Engineer: The target is a TfoX family protein from Hyphomicrobiales, possibly a single domain of it: MDDGTIELLREFCEPLGPVAFKRMFGGWGLMAEGRMFALVAGDVLHFKVDDESAGFYEARGLERFAYTTKGGRRTVMSYARAPEEVFDDPDAFAERAQAAIAAARRTALAAAEPRRRARRPAFPVE

The starting design is a 67-residue minibinder: MKEKEIIEEIYELLLDAFKENGANDKAENFSFTFYLMSSNKKVSVEKMLAFLKPNYKILLEVIKEKQ

Co-folded model of the target and the binder:
């Protein structure tokens, strides 16, 4: 993704509060609240999704980011392609980004719950 | 077997272990970072191995917490 587009996204992120743009081996990770809520891979922006937010992307045919390793294993991530209007409409961008921040927050809370349950003896020999 | 093939096998084993132990958020972050590294021709085999080692330690902690 070119530098001009990244700078546009930085401007669009200003109303969201602190957002860190982390360069990652030719891609980008957008971080809020210590969690990644968006990623850029192959010049395509993707937003974090979970069960509550996935329907928006599915209804629009917006695909999840996926890749295949040389061993042939396909990985589908919980990030979906951003709708094109987010690049032309800062309010559309903010709406999608805030939904993604919320999805990342919910996912992190769910991960903490298994840790609490793992301290209970339900796991030791299962 | 070439070094890169071996590294990819280690990656796959770690990815599977993260998923089997319920650490799907860690698995996703691990998988995405490895994908970016493996897609970048400037990233050496040594750097890919250096990324895998700390993730093995994180996996051991995940397994320990599950017990």
């Amino acid at each position: 993704m070119d530098d001009g587009t990244i700078e546009l996204l930085r401007e669009f992120c200003e109303p969201l509060g602190p957002v860190a743009f982390k360069r990652m081996f030719g891609g980008w990770g957008l971080m809020a609240e210590g969690r990644m809520f968006a990623l850029v891979a192959g010049d395509v922006l993707h937003f974090k999704v979970d069960d509550e937010s996935a329907g928006f992307y599915e209804a629009r045919g917006l695909e999840r980011f996926a890749y295949t390793t040389k061993g042939g294993r396909r990985t589908v991530m919980s990030y979906a392609r951003a709708p094109e209007e987010v690049f032309d409409d800062p309010d559309a961008f903010a709406e999608r980004a805030q939904a993604a921040i919320a999805a990342a927050r919910r996912t992190a809370l769910a991960a903490a719950e298994p840790r609490r349950r793992a301290r209970r003896p339900a796991f030791p020999v299962e | 077997m070439k070094e890169k093939e071996i590294i990819e096998e280690i990656y796959e084993l770690l990815l599977d272990a993260f998923k089997e132990n319920g650490a799907n958020d860690k698995a996703e972050n691990f998988s995405f970072t490895f994908y970016l590294m493996s897609s970048n021709k400037k990233v050496s085999v040594e750097k890919m191995l250096a990324f895998l080692k700390p993730n093995y330690k994180i996996l051991l902690e995940v397994i320990k917490e599950k017990q």

Where do they meet?

Analyst: Binder helix 2 lies against a largely hydrophobic target surface that includes M24, F25, F65 and M77, with K48 nearby. Helix 1 meets target T69, K70 and R73. However believable, all the structures and binding effects here are computed, not measured.

Engineer: The first candidate has L36Y and M37I in helix 2. Both original residues touch target F25, and the leucine also meets M24. What happens?

Analyst: Predicted binding is reduced, and no reliable pose emerges. The bulkier tyrosine or branched isoleucine may fit poorly, but their effects can't be separated.

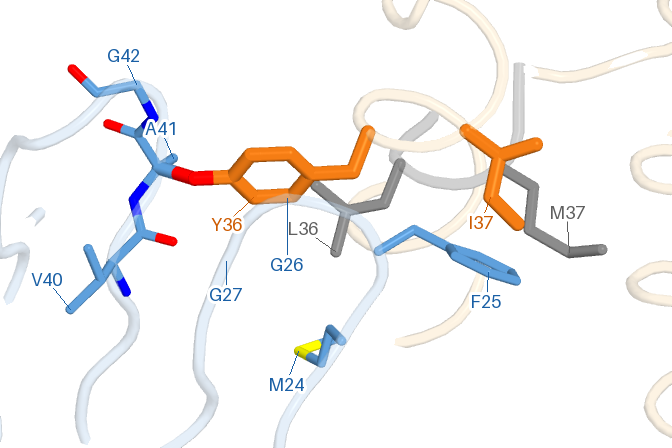
L36Y and M37I are shown with old side chains gray, new ones orange and target residues, including M24 and F25, blue. Dashes in these pictures mark polar contacts in a single prediction; the text counts only contacts that most of the models share.

Engineer: What about E12Y with K26Q? In helix 1, E12 hydrogen-bonds to target T69 and forms a salt bridge with R73. Binder K26 has no steady partner.

Analyst: Predicted binding is essentially unchanged. The tyrosine bonds to target T69 and the R73 backbone, perhaps offsetting the lost salt bridge, while the glutamine grazes A118 and R120.

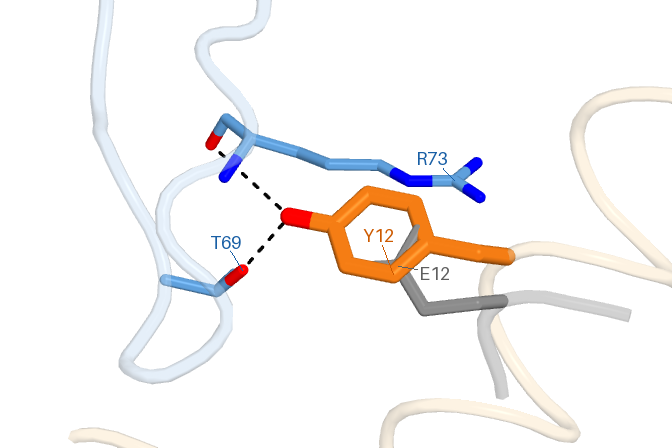
E12Y is shown beside target T69 and R73.

Engineer: And Y11A with T33I? Y11 in helix 1 rests on target T69, and T33 in helix 2 on target F25.

Analyst: This improves predicted binding, so both are kept. The alanine makes no steady contact, while the isoleucine reaches target M24 as well as F25. A nonpolar side chain plausibly suits that patch better than threonine, though either mutation could be responsible.

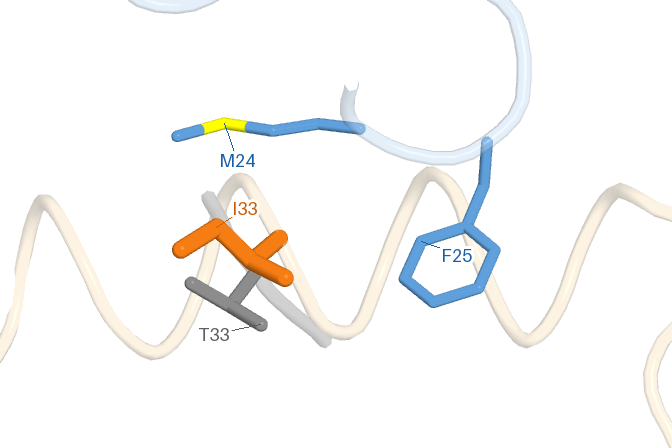
T33I is shown beside target M24 and F25.

Engineer: Next are E12D and E28A. E12 contacts target T69 and R73. E28, in helix 2, pairs with target K48, hydrogen-bonds to S78 and lies against M77 and Y79.

Analyst: Predicted binding is greatly reduced, with no dependable pose. Alanine cannot make those polar bonds and aspartate has less reach, so both may contribute.

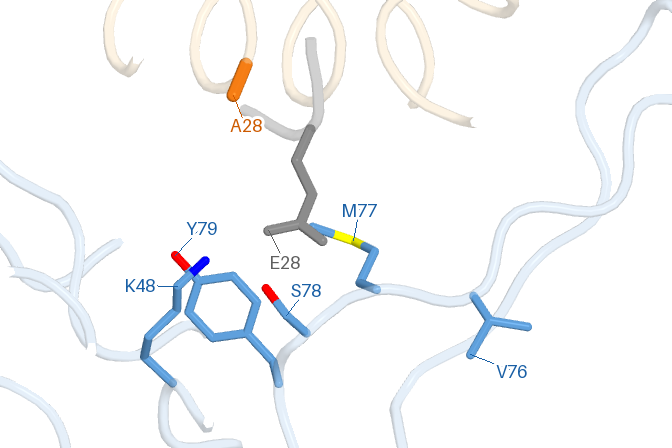
E28A is laid onto the earlier design's pose, near target K48, S78 and Y79.

Engineer: What does K26I do alone? That helix 2 lysine still has no lasting contact.

Analyst: It leaves predicted binding about the same and isn't kept. Isoleucine finds no steady partner either, which probably explains it.

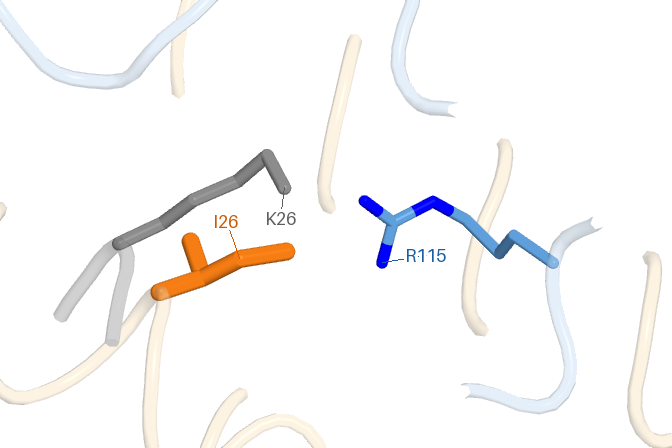
K26I is shown with target R115.

Engineer: How about N29E and L36N in helix 2? The asparagine brushes target M36 and Y79, and the leucine sits against M24.

Analyst: Predicted binding is improved, making this the best design so far. E29 forms a salt bridge with target K22. N36 hydrogen-bonds to the backbone of target M24 and touches G26. The pose shifts, and binder D25 loses its contacts with target K48 and T107. Either new polar bond could explain the gain.

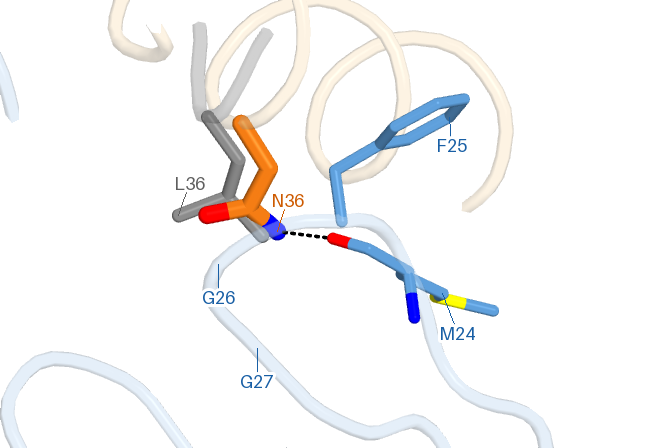
L36N is shown beside target M24, F25 and G26.

Engineer: Suppose E29H comes with F32E. E29 pairs with target K22, while F32, in helix 2, sits among target M24, M36, L39, A41, F65 and M77.

Analyst: There is a large reduction in predicted binding, and the binder can't be placed with confidence. Burying a charge in a hydrophobic pocket is probably costly, and histidine also gives up the negative charge facing the lysine.

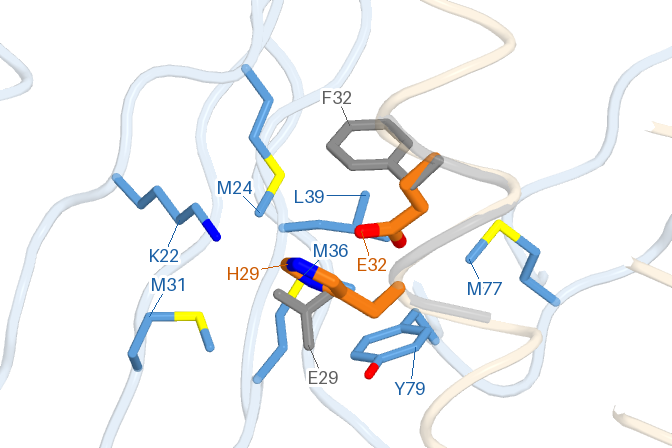
F32E and E29H are laid onto the earlier design's pose, near target K22, M24, M36 and M77.

Engineer: And E20D with F32W? E20 in helix 1 just reaches target R115, and F32 occupies that pocket.

Analyst: Predicted binding is sharply reduced, without a trustworthy pose. Tryptophan is aromatic but may be too large, although it isn't tested alone.

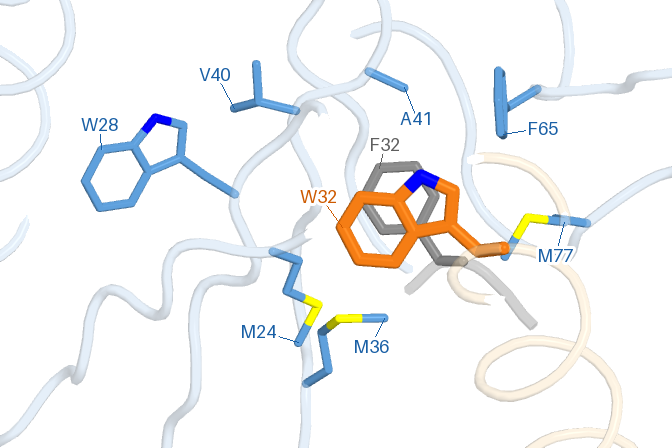
F32W is shown among target M24, M36, F65 and M77.

Engineer: What if E20D, by target R115, accompanies E28Q, at the glutamate contacting target K48, M77, S78 and Y79?

Analyst: That reduces predicted binding. Q28 keeps the hydrogen bonds to target S78 but loses the salt bridge to K48. The backbone of binder D20 bonds to target R115, and binder K19 comes close to the like-charged target R73. The lost salt bridge is a likely cause, with repulsion possibly adding to it.

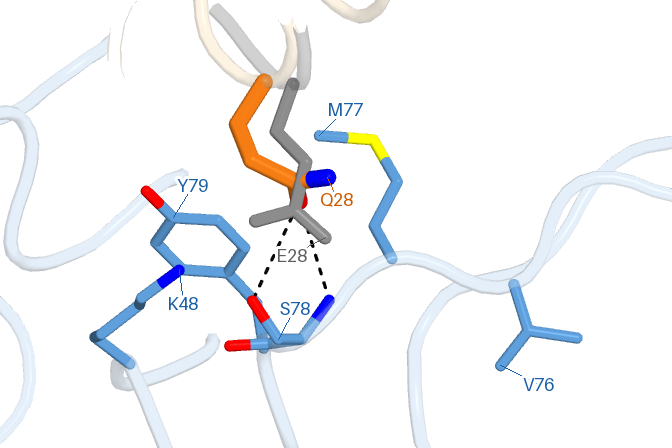
E28Q is shown beside target K48, S78 and Y79.

Engineer: What about F32P alone, replacing the ring in the hydrophobic pocket?

Analyst: Predicted binding is greatly reduced, and no convincing pose remains. Proline probably leaves the pocket underfilled and, lacking a backbone amide hydrogen, disrupts helix 2.

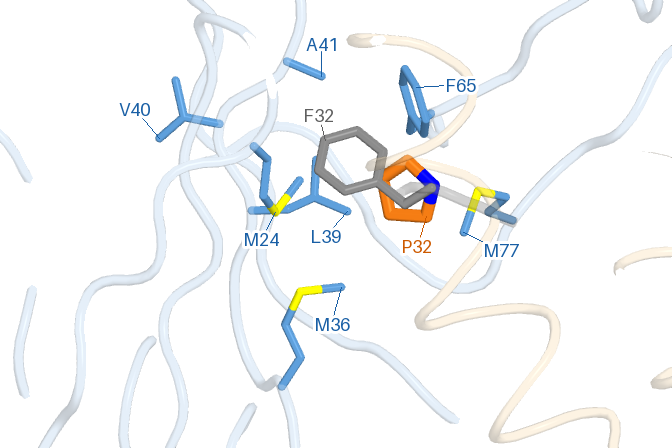
F32P is shown among target M24, L39, F65 and M77.

Engineer: Consider G22S and Y35D. The glycine, in a loop, skims target A111, and the helix 2 tyrosine lies against target F65 and Y67.

Analyst: The pair strongly reduces predicted binding and leaves the pose uncertain. A small charged residue is probably a poor partner for those aromatic rings, though losing glycine could also strain the loop.

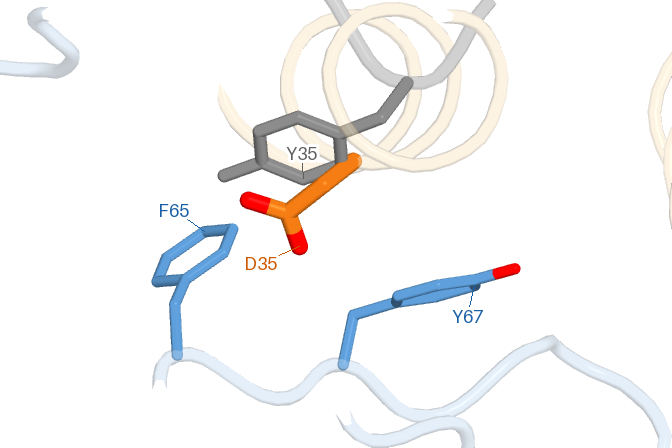
Y35D is shown beside target F65 and Y67.

Engineer: And S31N? This helix 2 serine hydrogen-bonds to target Y67.

Analyst: Predicted binding holds about level, so serine stays. Asparagine preserves the bond and adds packing against target Y67 and M77, which apparently brings little net benefit.

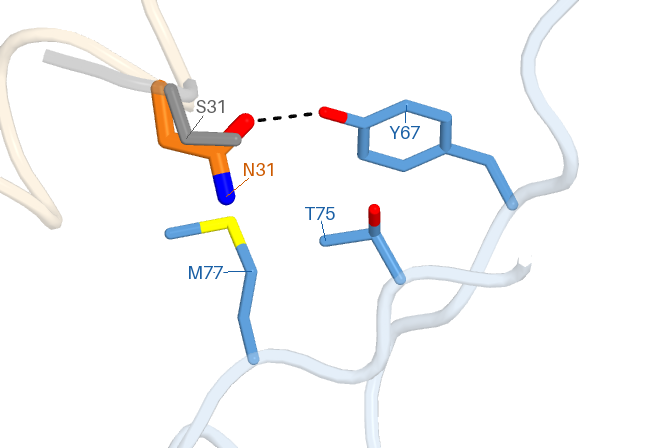
S31N is shown beside target Y67, T75 and M77.

Engineer: How do E12F and F32Q fare? The glutamate bonds to target T69, and F32 sits in its pocket.

Analyst: They reduce predicted binding severely, with no reliable placement. F12 cannot make that side-chain hydrogen bond, and polar Q32 probably replaces the ring's packing poorly. Their shares of the loss are unknown.

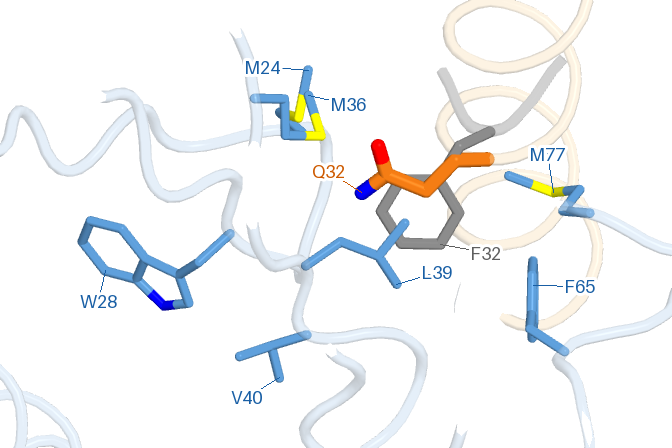
F32Q is shown among target M24, M36, F65 and M77.

Engineer: What about E28D alone? The glutamate still pairs with target K48, bonds to S78 and touches M77 and Y79.

Analyst: Predicted binding is greatly improved, and the mutation is carried forward. Aspartate keeps the salt bridge, gives up target M77 and S78, and hydrogen-bonds to Y79. Elsewhere, binder E8 bonds to the backbone of target K70, while binder E12 and S31 settle against target R73 and M77, respectively. The shorter acid may let both helices sit more snugly.

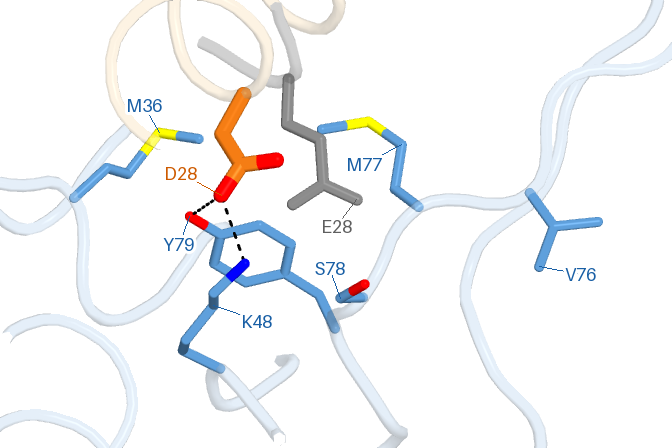
E28D is shown beside target K48, S78 and Y79.

Engineer: Then take D28E with I33V. The aspartate engages target K48 and Y79, and the isoleucine touches target M24 and F25.

Analyst: Against the best design so far, predicted binding is much reduced. Glutamate resumes its earlier contacts and valine keeps the isoleucine's partners, but binder E29 and S31 lose packing against target M24 and M77. Since E28D alone has such a large effect, its reversal is the likelier cause.

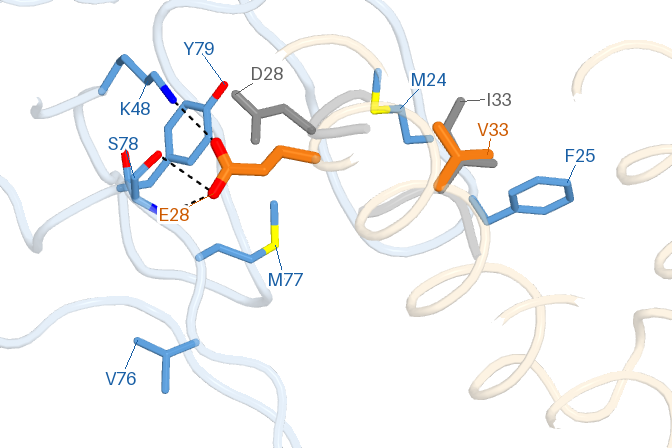
D28E and I33V are shown with target M24, F25, K48 and Y79.

Engineer: And K26I in helix 2 with P54V in helix 3? Neither original residue has a steady target contact.

Analyst: Predicted binding is improved, and both are kept. The pose shifts: I26 rests on target P121, V54 grazes target A122, and binder E61 gains a salt bridge with target R119. K26I alone makes little difference in an earlier design, so replacing proline may reshape helix 3 and help the isoleucine find a partner. P54V isn't tested alone, however.

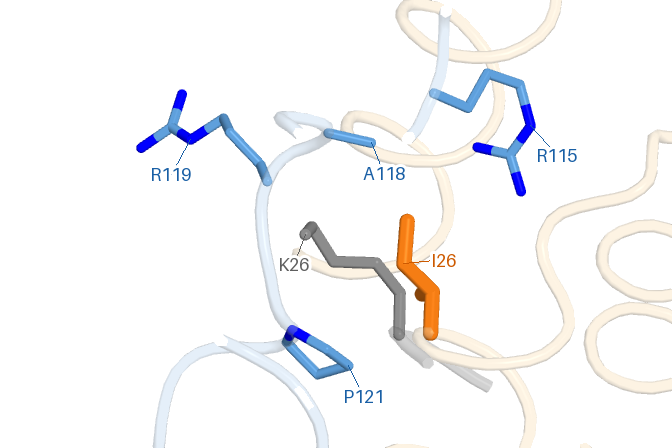
K26I is shown with target R115, A118, R119 and P121.

Engineer: How about D25E with F32Y, both in helix 2? The aspartate rests against target R35, and the phenylalanine sits among target M24, M36, L39, V40, A41, F65 and M77.

Analyst: Predicted binding is greatly reduced, and the candidate has no dependable pose. Tyrosine keeps the ring but adds a hydroxyl, which may lack room or a hydrogen-bond partner in this hydrophobic pocket. The longer acid at position 25 could also contribute.

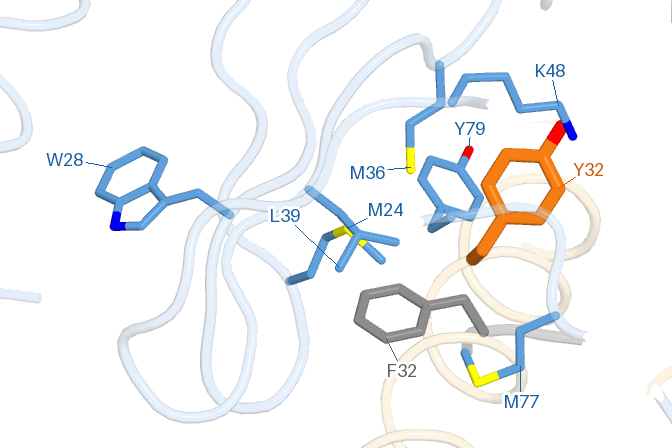
F32Y is shown among target M24, M36, L39 and M77.

Engineer: Which design is best overall?

Analyst: The one carrying Y11A, K26I, E28D, N29E, T33I, L36N and P54V. Its predicted binding is greatly improved over the start, and its interface is modelled with confidence. Its sequence is: MKEKEIIEEIAELLLDAFKENGANDIADEFSFIFYNMSSNKKVSVEKMLAFLKVNYKILLEVIKEKQ

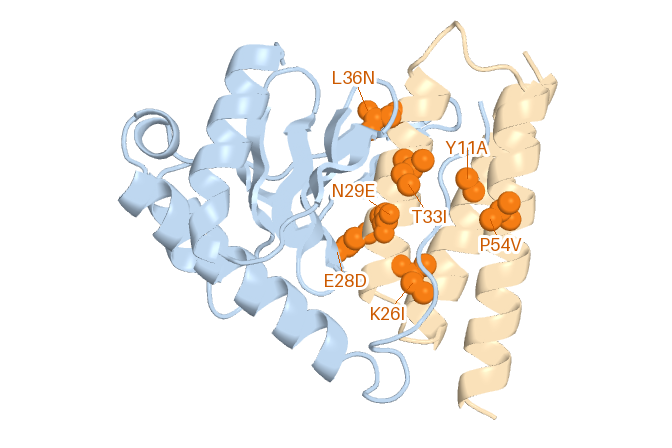
The final complex shows the target in pale blue and the binder in pale orange, with side chains that differ from the start as orange spheres.

Engineer: So what does this target want from a binder?

Analyst: The predictions favor a hydrophobic center on helix 2: phenylalanine at position 32 in the pocket, tyrosine at 35 against target F65 and Y67, and isoleucine at 33 by target M24. Around it they favor matched polar groups, most clearly the short acid D28 facing target K48 and Y79. E29 facing target K22 and N36 bonding to the target backbone are supported only as a pair.

In the favored model, helix 1 acids at 8, 12 and 16 meet target T69, K70 and R73, while binder I26 and helix 3 engage the target's C-terminal stretch. Positions 12, 26 and 31 appear to allow some variation.

The predictions argue against lengthening or neutralizing the acid at 28, and against replacing F32: every candidate that changes it has greatly reduced predicted binding, though only proline is tested alone. Aspartate at 35 and tyrosine at 36 also look risky, on the weaker evidence of paired mutations.